Biochemist: The target is 5-hydroxyisourate hydrolase from Bacillaceae, and the binder is a 71-residue miniprotein.
Target sequence: MALTTQVLDLTHGKPAENVLVELYMRHEQSFQRELINANYTNTEGLLEAPLLTEKQMMKADYEILFYIGDYFRKKNLELEEPVFLDIIPIRFGINDETSHYHVPLHVSTWGYQIYQEKLS
Starting design: NKERRERRRKYRRLSRKYRRYVREQARQLERHLANKPSMSKAEKREAKARMMTLLIEYFLKNPNSVLVRAQ

Modelled complex:
Amino acid sequence: MALTTQVLDLTHGKPAENVLVELYMRHEQSFQRELINANYTNTEGLLEAPLLTEKQMMKADYEILFYIGDYFRKKNLELEEPVFLDIIPIRFGINDETSHYHVPLHVSTWGYQIYQEKLS
Amino acid sequence: NKERRERRRKYRRLSRKYRRYVREQARQLERHLANKPSMSKAEKREAKARMMTLLIEYFLKNPNSVLVRAQ
Repeated sequence: MALTTQVLDLTHGKPAENVLVELYMRHEQSFQRELINANYTNTEGLLEAPLLTEKQMMKADYEILFYIGDYFRKKNLELEEPVFLDIIPIRFGINDETSHYHVPLHVSTWGYQIYQEKLS
Repeated sequence: NKERRERRRKYRRLSRKYRRYVREQARQLERHLANKPSMSKAEKREAKARMMTLLIEYFLKNPNSVLVRAQ
């Protein structure tokens, strides 16, 4: 059981390397959110460790932040400022901590698509 | 050519929903590239091929993905 992600760069037709990905747990009765994990994607657009390991899996509300603006700025110095898509937040809940979750992001300079895959 | 034939073969192995998704992304890329006069016709075709290959191979590795439109 784990929470994983992968980032694909549709503009350039390759995995998106060195994208900062942050995972937060949202607290249902407060404005605050808690940072759980943060890392950069590797050459395959994957994280070397899952966002939630089996021991960390818990029923909760979560938010993943994908730092796409920084990524595209490094790929293309001619982007206008402010960038159209800077940080993509994905908010979701886990209600079955015994499942595997894969939350991939397909991103371009004109938009993004997210997919939820429950592997059980 | 060999690469195009292999991509077509892999594409046919995808489910109907994944083929539809790949075609939609290809159309969106084409519209985006239409406004890039500095790119040659060959370069635009190659960019589309790279993107299609990436997606086709992703879905072959992840056949149980649920397509959800992001907000």
The structures and every effect on binding discussed here come from a prediction model, not from a laboratory experiment.
The first variant carries two mutations, Glu24Arg and Tyr58Trp. Glu24, on the binder's helix 2, has no steady target contact. Tyr58, on helix 3, packs against the target's Gln6, Leu8, Pro104 and His106. What happens?

Structural biologist: The variant is predicted to bind much more tightly, so both mutations are carried forward. Trp58 keeps its contacts with Leu8, Pro104 and His106, reaches the target's Tyr115 and hydrogen-bonds to Gln6. A larger aromatic ring that can still hydrogen-bond probably suits this mixed patch, but Arg24 still touches nothing steadily, and the pair doesn't show how much each mutation contributes.

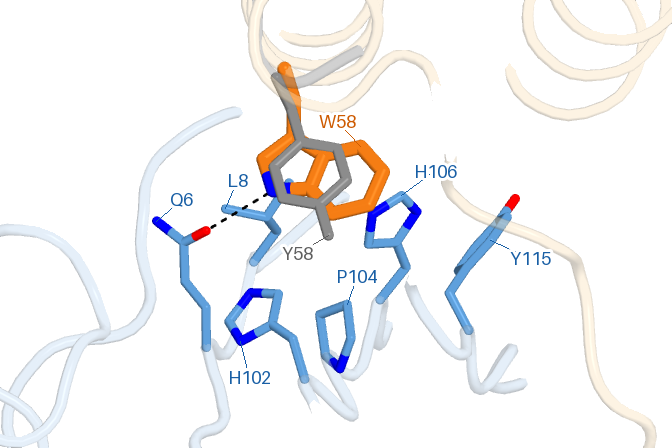
Close-up of Tyr58Trp, with the old side chain in gray, the new one in orange and target residues including Gln6, Leu8, His106 and Tyr115 in blue. In every panel, a dashed line is a polar contact in that particular model; the description keeps to bonds found in a majority of the models.

Biochemist: Next come Arg50Ala, Phe59Leu, Ser65Thr and Val68Ile. Arg50, on helix 3, hydrogen-bonds to the backbone of the target's His12 and packs on Gly13. Phe59, on the same helix, packs on Tyr115, as does Ser65 in the C-terminal loop. Val68, also in that loop, pairs backbone to backbone with Ile114 and packs on Ile114 and Gln116.

Structural biologist: The modelled interface deteriorates plainly, and the best design so far stays as it was. Ala50 loses the hydrogen bond and Leu59 loses its steady contact, while Thr65 and Ile68 keep theirs, Ile68 even adding Tyr115. The losses at 50 and 59 may explain the result, since alanine has no polar group to replace arginine's, but the four mutations can't be separated.

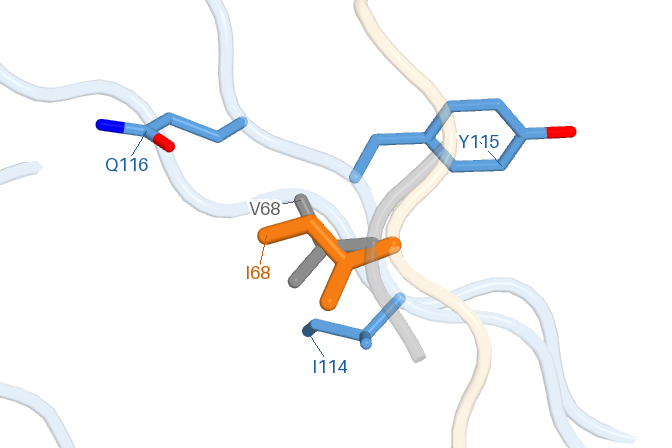
Close-up of Val68Ile beside the target's Ile114, Tyr115 and Gln116.

Biochemist: What about Tyr21His, Leu29Lys, Val68Ser and Gln71Glu? On helix 2, Tyr21 hydrogen-bonds to the target's His106 and packs on Gln113 and Tyr115, while Leu29 packs on Trp110. Val68 has the contacts just described, and Gln71, at the chain's end, only grazes Arg91.

Structural biologist: Together they are predicted to be severely damaging, and none is kept. His21 swaps its hydrogen bond from His106 to Tyr115, Lys29 still lies against Trp110, and Ser68 keeps its backbone pairing but no longer packs on Gln116. Nearby, the binder's Gln25 and Gln28 lose contacts with Leu10 and Trp110. One plausible factor is the placing of polar or charged groups where greasy ones had been, at 29 and 68.

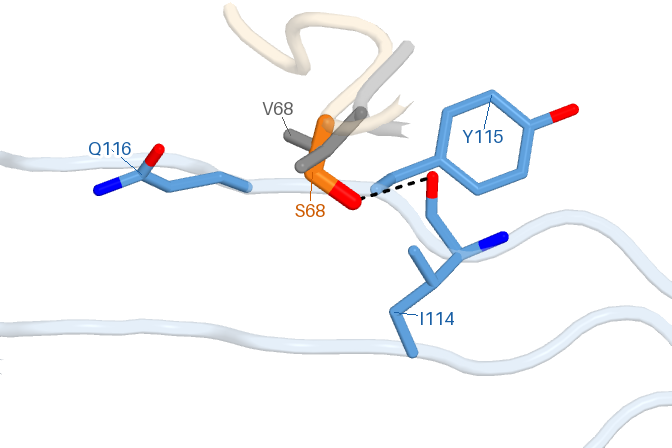
Close-up of Val68Ser beside the target's Ile114, Tyr115 and Gln116.

Biochemist: Now a single mutation, Ser65Ala. Ser65 sits in the C-terminal loop and packs on the target's Tyr115.

Structural biologist: It is predicted to be tolerated, scoring level with the best design so far, which is left unchanged. Ala65 still packs on Tyr115, although Tyr21 loses its hydrogen bond to His106. The serine hydroxyl had no steady hydrogen bond to the target, so its removal probably costs little.

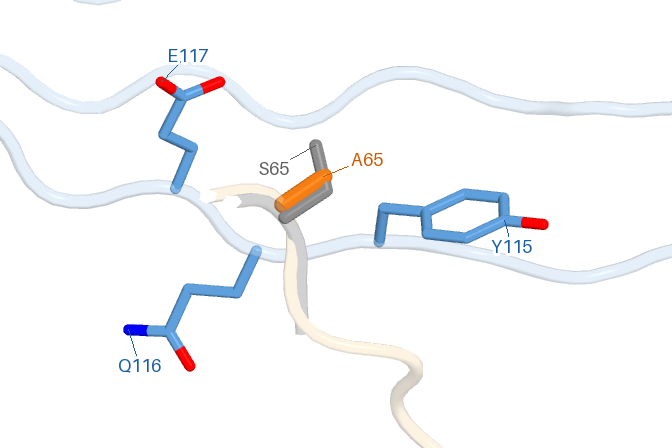
Close-up of Ser65Ala beside the target's Tyr115, Gln116 and Glu117.

Biochemist: The next variant combines Gln25Lys, Trp58Phe, Asn62Asp and Ala70Phe. Gln25 packs on the target's Leu10, and Trp58 has the contacts gained earlier. In the loop, Asn62 makes marginal contact with His102 and Glu117, and Ala70 packs on Tyr112.

Structural biologist: It scores far below the best design so far, so these mutations are dropped. The binder's pose shifts. Lys25 gains a hydrogen bond to Gln113, but Phe58 loses both the one to Gln6 and the contact with Tyr115, and neither Asp62 nor Phe70 holds a steady contact. Phenylalanine can't replace tryptophan's side-chain hydrogen bond, which may contribute; an acidic Asp62 near Glu117 may not help either.

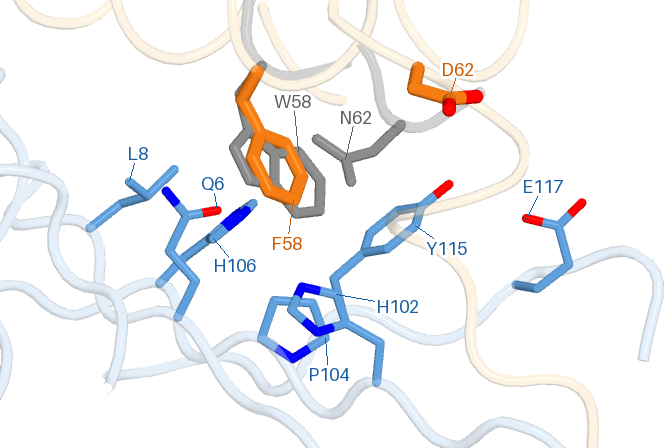
Close-up of Trp58Phe and Asn62Asp, with target residues including Gln6, His106, Tyr115 and Glu117.

Biochemist: Then Leu54Val, Trp58Ile, Asn62Leu and Gln71Phe. Leu54, on helix 3, packs on the target's Leu8, Gly13 and Lys14; the other three positions are as already described.

Structural biologist: The variant is predicted to destabilize the complex severely, and the best design so far stands. The model can't place the binder with confidence, so there are no new contacts to interpret. Valine and isoleucine are smaller than the residues they replace, and isoleucine isn't aromatic, so lost packing at 54 and 58 is a reasonable suspicion, no more.

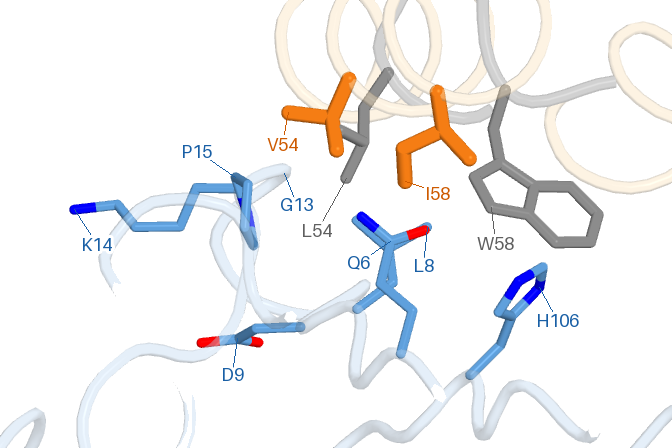
Close-up of Leu54Val and Trp58Ile, with target residues including Gln6, Leu8, Gly13, Lys14 and His106.

Biochemist: Leu29Glu comes alone. Leu29 packs on the target's Trp110.

Structural biologist: This one mutation is predicted to weaken binding greatly, and it is not kept. Glu29 hardly meets Trp110, and two neighbors suffer as well: Gln25 leaves Leu10, and Arg50 loses its hydrogen bond to the backbone of His12. A negative charge is probably a poor match for the face of a large aromatic ring that leucine covers well.

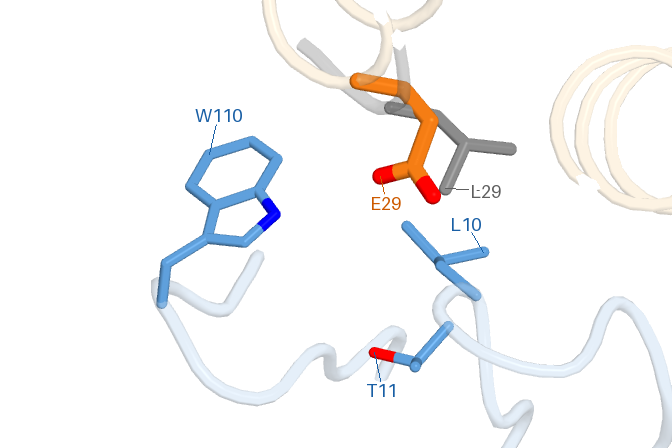
Close-up of Leu29Glu beside the target's Leu10, Thr11 and Trp110.

Biochemist: Leu67Glu is also a single mutation, again exchanging leucine for an acid. Leu67 lies in the C-terminal loop and packs on the target's Gln113 and Tyr115.

Structural biologist: Here the mutation is predicted to be advantageous, by a plain margin, and Glu67 joins the best design so far. It touches the same two residues. Elsewhere, Val68 gains a backbone hydrogen bond to Gln113, and the binder's Lys36 forms a salt bridge with the target's Glu78. Perhaps a polar side chain simply suits the neighborhood of Gln113 better than a greasy one.

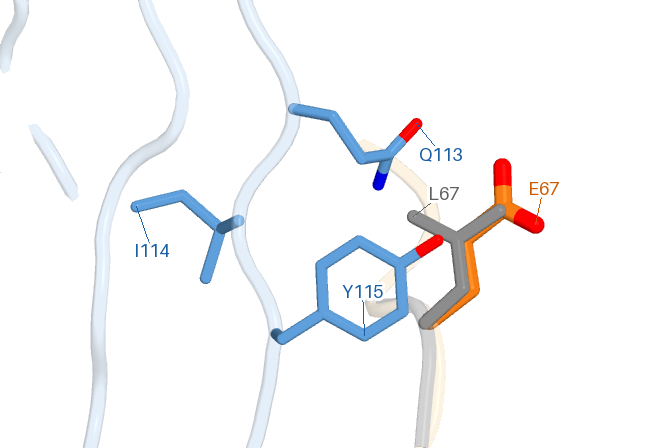
Close-up of Leu67Glu beside the target's Gln113, Ile114 and Tyr115.

Biochemist: Next, His32Ile with Met51Tyr. His32, on helix 2, hydrogen-bonds to the target's Thr109 and packs on Trp110. Met51, on helix 3, packs on Leu10.

Structural biologist: The variant scores far below the best design so far, which is retained. Again the model finds no placement it trusts. Isoleucine can't form histidine's side-chain hydrogen bond, and tyrosine is bulkier than methionine, but nothing here tells us which change matters.

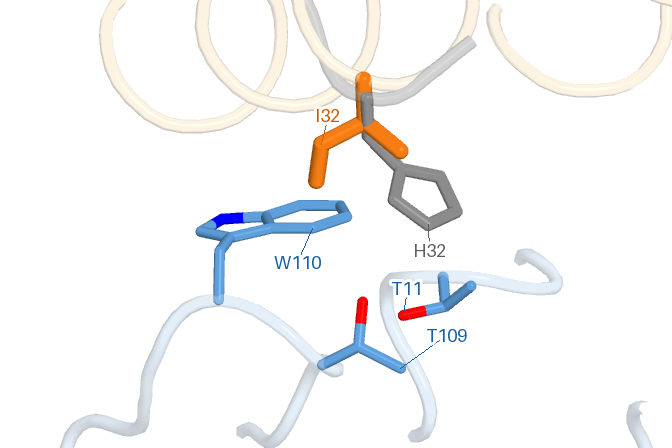
Close-up of His32Ile, with the variant laid onto the earlier design's pose, beside the target's Thr11, Thr109 and Trp110.

Biochemist: The following variant has four mutations: Val22Ile, Asn64Gly, Ser65Ala and Ala70Lys. Val22, on helix 2, and Ala70 have no steady target contact at this stage. Asn64 packs on the target's Glu117, and Ser65 on Tyr115.

Structural biologist: The modelled interface improves plainly, and all four mutations are carried forward. Gly64 now makes a hydrogen bond to Glu117 through its own backbone, and Ala65 stays on Tyr115. Ile22 and Lys70 touch nothing steadily. Ser65Ala made no difference alone, so the gain may lie with the others or with the combination. Glycine's lack of a side chain may let the loop come close to Glu117.

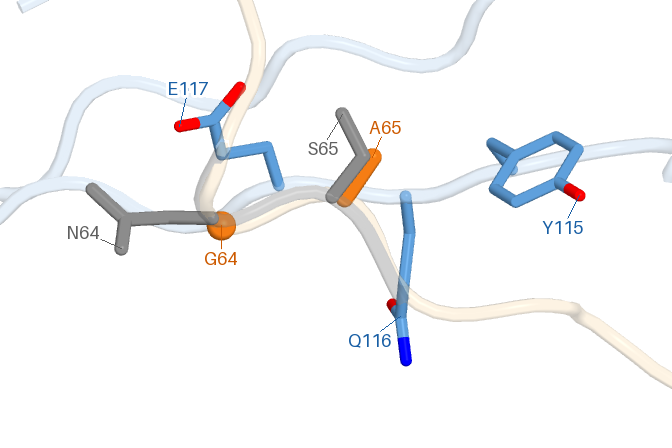
Close-up of Ser65Ala and Asn64Gly beside the target's Tyr115, Gln116 and Glu117.

Biochemist: Now Tyr21Asn, Arg50Asn, Phe59Trp and Ala65Gln. Tyr21 hydrogen-bonds to the target's His106 and packs on His106, Gln113 and Tyr115. Arg50 holds the backbone of His12, Phe59 packs on His106 and Tyr115, and Ala65 packs on Tyr115.

Structural biologist: The combination is predicted to bind much more weakly and is set aside. Gln65 makes many new contacts, including hydrogen bonds to the backbone of Gln116 and Glu117. Against that, Asn21 loses its packing, Asn50 loses the bond to His12, Trp59 leaves His106, and Gly64 loses its hydrogen bond. The shorter asparagines probably can't cover what tyrosine and arginine did.

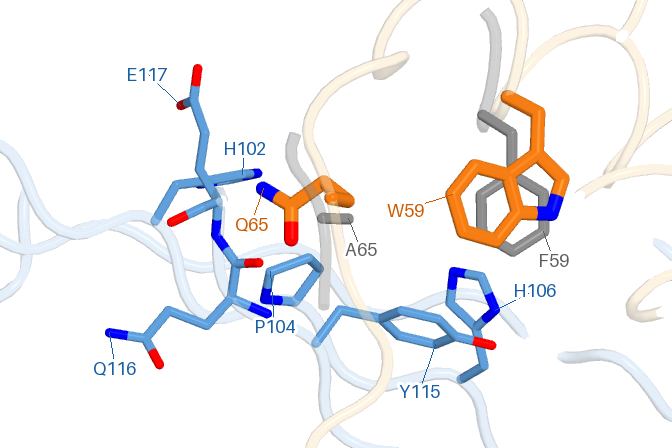
Close-up of Ala65Gln and Phe59Trp, with target residues including Pro104, His106, Tyr115, Gln116 and Glu117.

Biochemist: What do Leu54His and Ala65Asn do? Leu54 still packs on the target's Leu8, Gly13 and Lys14, and Ala65 on Tyr115.

Structural biologist: They are predicted to be severely damaging, and neither is kept. The binder has no reliable placement in the model, so the contacts can't explain the loss. Putting polar histidine where leucine met Leu8 is one likely problem, though Asn65 could share the blame.

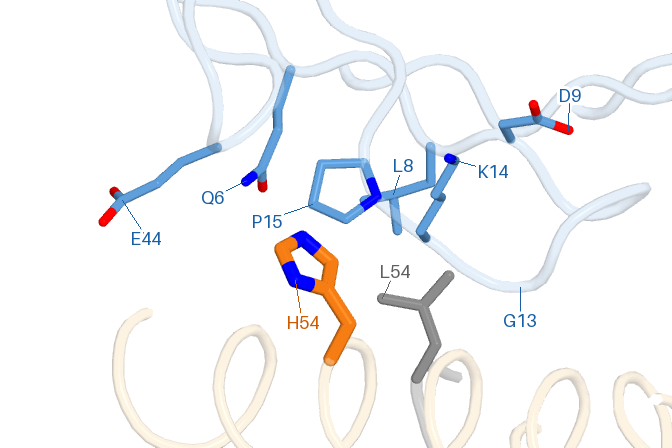
Close-up of Leu54His, with target residues including Leu8, Gly13, Lys14 and Glu44.

Biochemist: Phe59Leu returns, this time with Lys70Leu. Phe59 packs on the target's His106 and Tyr115, while Lys70 has no steady contact.

Structural biologist: The variant falls far below the best design so far, which remains in place. Leu70 does gain packing on Tyr112 and Ile114, yet Leu59 touches nothing steadily and Gly64 loses its backbone hydrogen bond to Glu117. Losing the aromatic ring at 59 may outweigh the new contacts at 70.

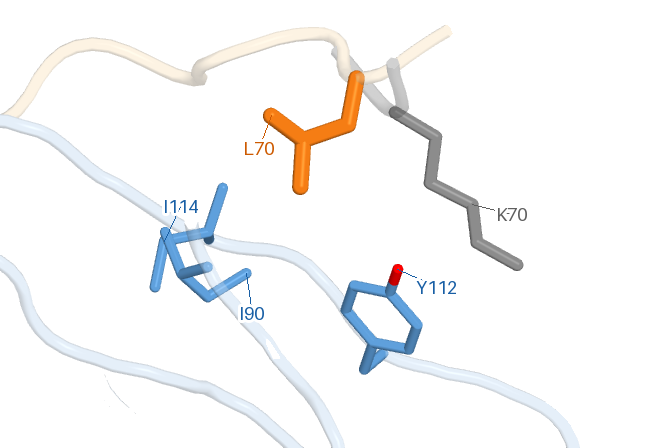
Close-up of Lys70Leu beside the target's Ile90, Tyr112 and Ile114.

Biochemist: Next are Gly64Val and Glu67Thr, both in the loop. Gly64 hydrogen-bonds to the target's Glu117 through its backbone, and Glu67 packs on Gln113 and Tyr115.

Structural biologist: Together they are predicted to destabilize the complex strongly, and they go no further. Val64 has no steady contact, and Thr67 packs on Leu119 instead of its former partners. Val68 also loses its backbone hydrogen bond to Gln113. Valine's added bulk may push the loop away, but the two mutations aren't separated.

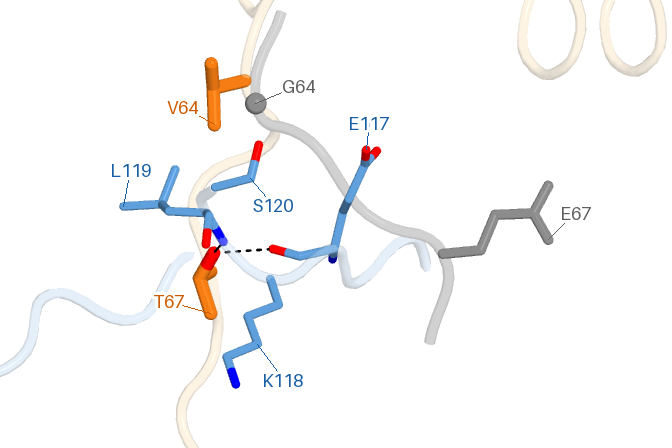
Close-up of Glu67Thr and Gly64Val, with the old binder laid onto the new pose, beside the target's Glu117, Lys118, Leu119 and Ser120.

Biochemist: Glu67Leu, alone, puts the original leucine back. Glu67 packs on the target's Gln113 and Tyr115.

Structural biologist: The reversal is predicted to cost a great deal of affinity, so glutamate stays. Leu67 touches the same two residues, and His32 even regains its hydrogen bond to Thr109, while Tyr21 no longer packs on His106. These contacts don't account for so large a loss, though it agrees with the earlier preference for a polar side chain here.

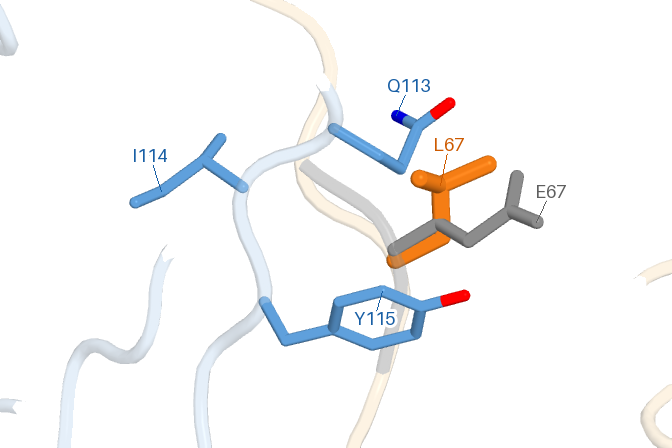
Close-up of Glu67Leu beside the target's Gln113, Ile114 and Tyr115.

Biochemist: Trp58Tyr likewise restores an original residue by itself. Trp58 hydrogen-bonds to the target's Gln6 and packs on Leu8, Pro104, His106 and Tyr115.

Structural biologist: The variant is predicted to bind plainly more weakly, and tryptophan is kept. Tyr58 still packs on Leu8, Pro104 and His106 but loses Gln6 and Tyr115, although His32 regains its bond to Thr109. With nothing else changed, this supports the larger ring at 58.

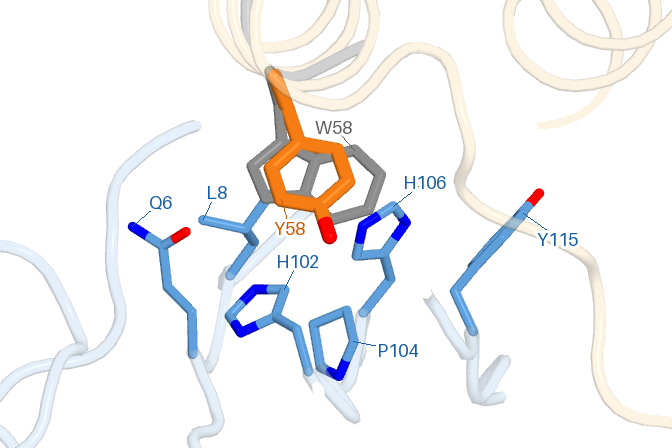
Close-up of Trp58Tyr, with target residues including Gln6, Leu8, His106 and Tyr115.

Biochemist: And Tyr18Gln, His32Glu, Trp58Tyr and Glu67Ala together? Tyr18, on helix 2, only brushes the target's Tyr115; His32 packs on Thr11 and Trp110; Trp58 and Glu67 are as before.

Structural biologist: The modelled interface deteriorates severely, and the best design so far is unchanged. Gln18 makes no steady contact, Glu32 keeps only Trp110, Tyr58 again loses Gln6 and Tyr115, and Ala67 barely meets Tyr115. Trp58Tyr is harmful alone, so it probably contributes; alanine's small size may add to the loss.

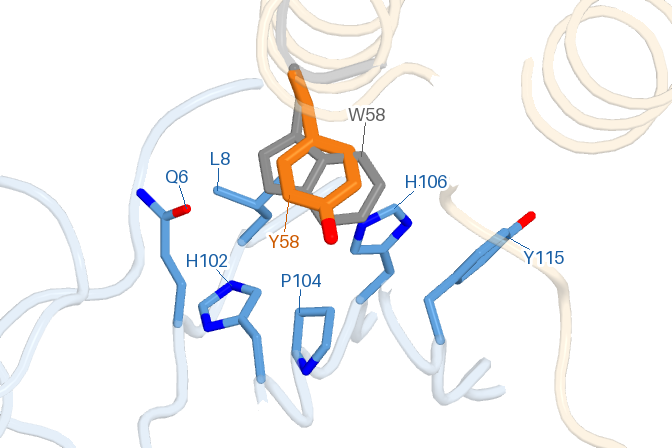
Close-up of Trp58Tyr in the four-mutation variant, with target residues including Gln6, Leu8, His106 and Tyr115.

Biochemist: Which design finishes as the best?

Structural biologist: The one with Val22Ile, Glu24Arg, Tyr58Trp, Asn64Gly, Ser65Ala, Leu67Glu and Ala70Lys, which is predicted to bind far more tightly than the start.
Final design: NKERRERRRKYRRLSRKYRRYIRRQARQLERHLANKPSMSKAEKREAKARMMTLLIEWFLKNPGAVEVRKQ

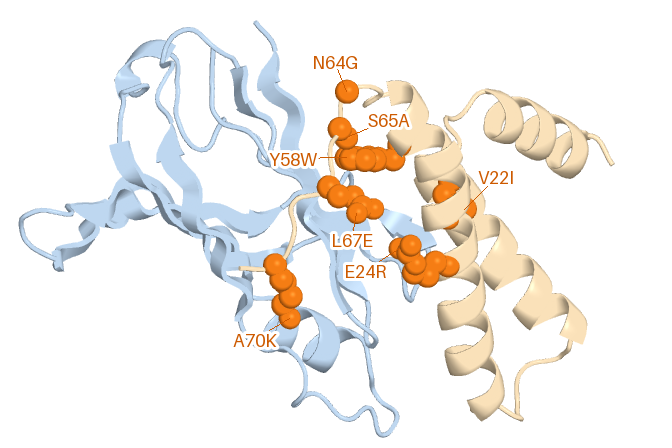
The whole final complex, with the target in pale blue, the binder in pale orange and the side chains that differ from the start as orange spheres.

Biochemist: So what does this target want from a binder?

Structural biologist: The predictions favor a large aromatic at 58, against the target's Gln6, Leu8, Pro104, His106 and Tyr115. Tryptophan beats tyrosine there in a direct comparison, and phenylalanine and isoleucine appear only in failed combinations. Position 29 needs a greasy side chain over Trp110: glutamate fails alone, and lysine fails in company. At 67, glutamate beats leucine in both directions, while threonine and alanine were never tried alone.

Biochemist: And the positions where mutations always came together?

Structural biologist: There the advice is more tentative. It favors keeping Leu54 near Leu8, Phe59 near His106 and Tyr115, Tyr21 on His106, and Arg50 on the backbone of His12, because every variant that changes them scores lower. In the loop, glycine at 64 looks better than valine, and a small residue at 65 is enough, since serine and alanine score alike. Val68 is best left alone, as its backbone pairs with Ile114. What to avoid is charge against Trp110, shrinking the aromatic at 58, and trusting new contacts by themselves: Gln65 and Leu70 both gain some in variants that are predicted to bind far more weakly.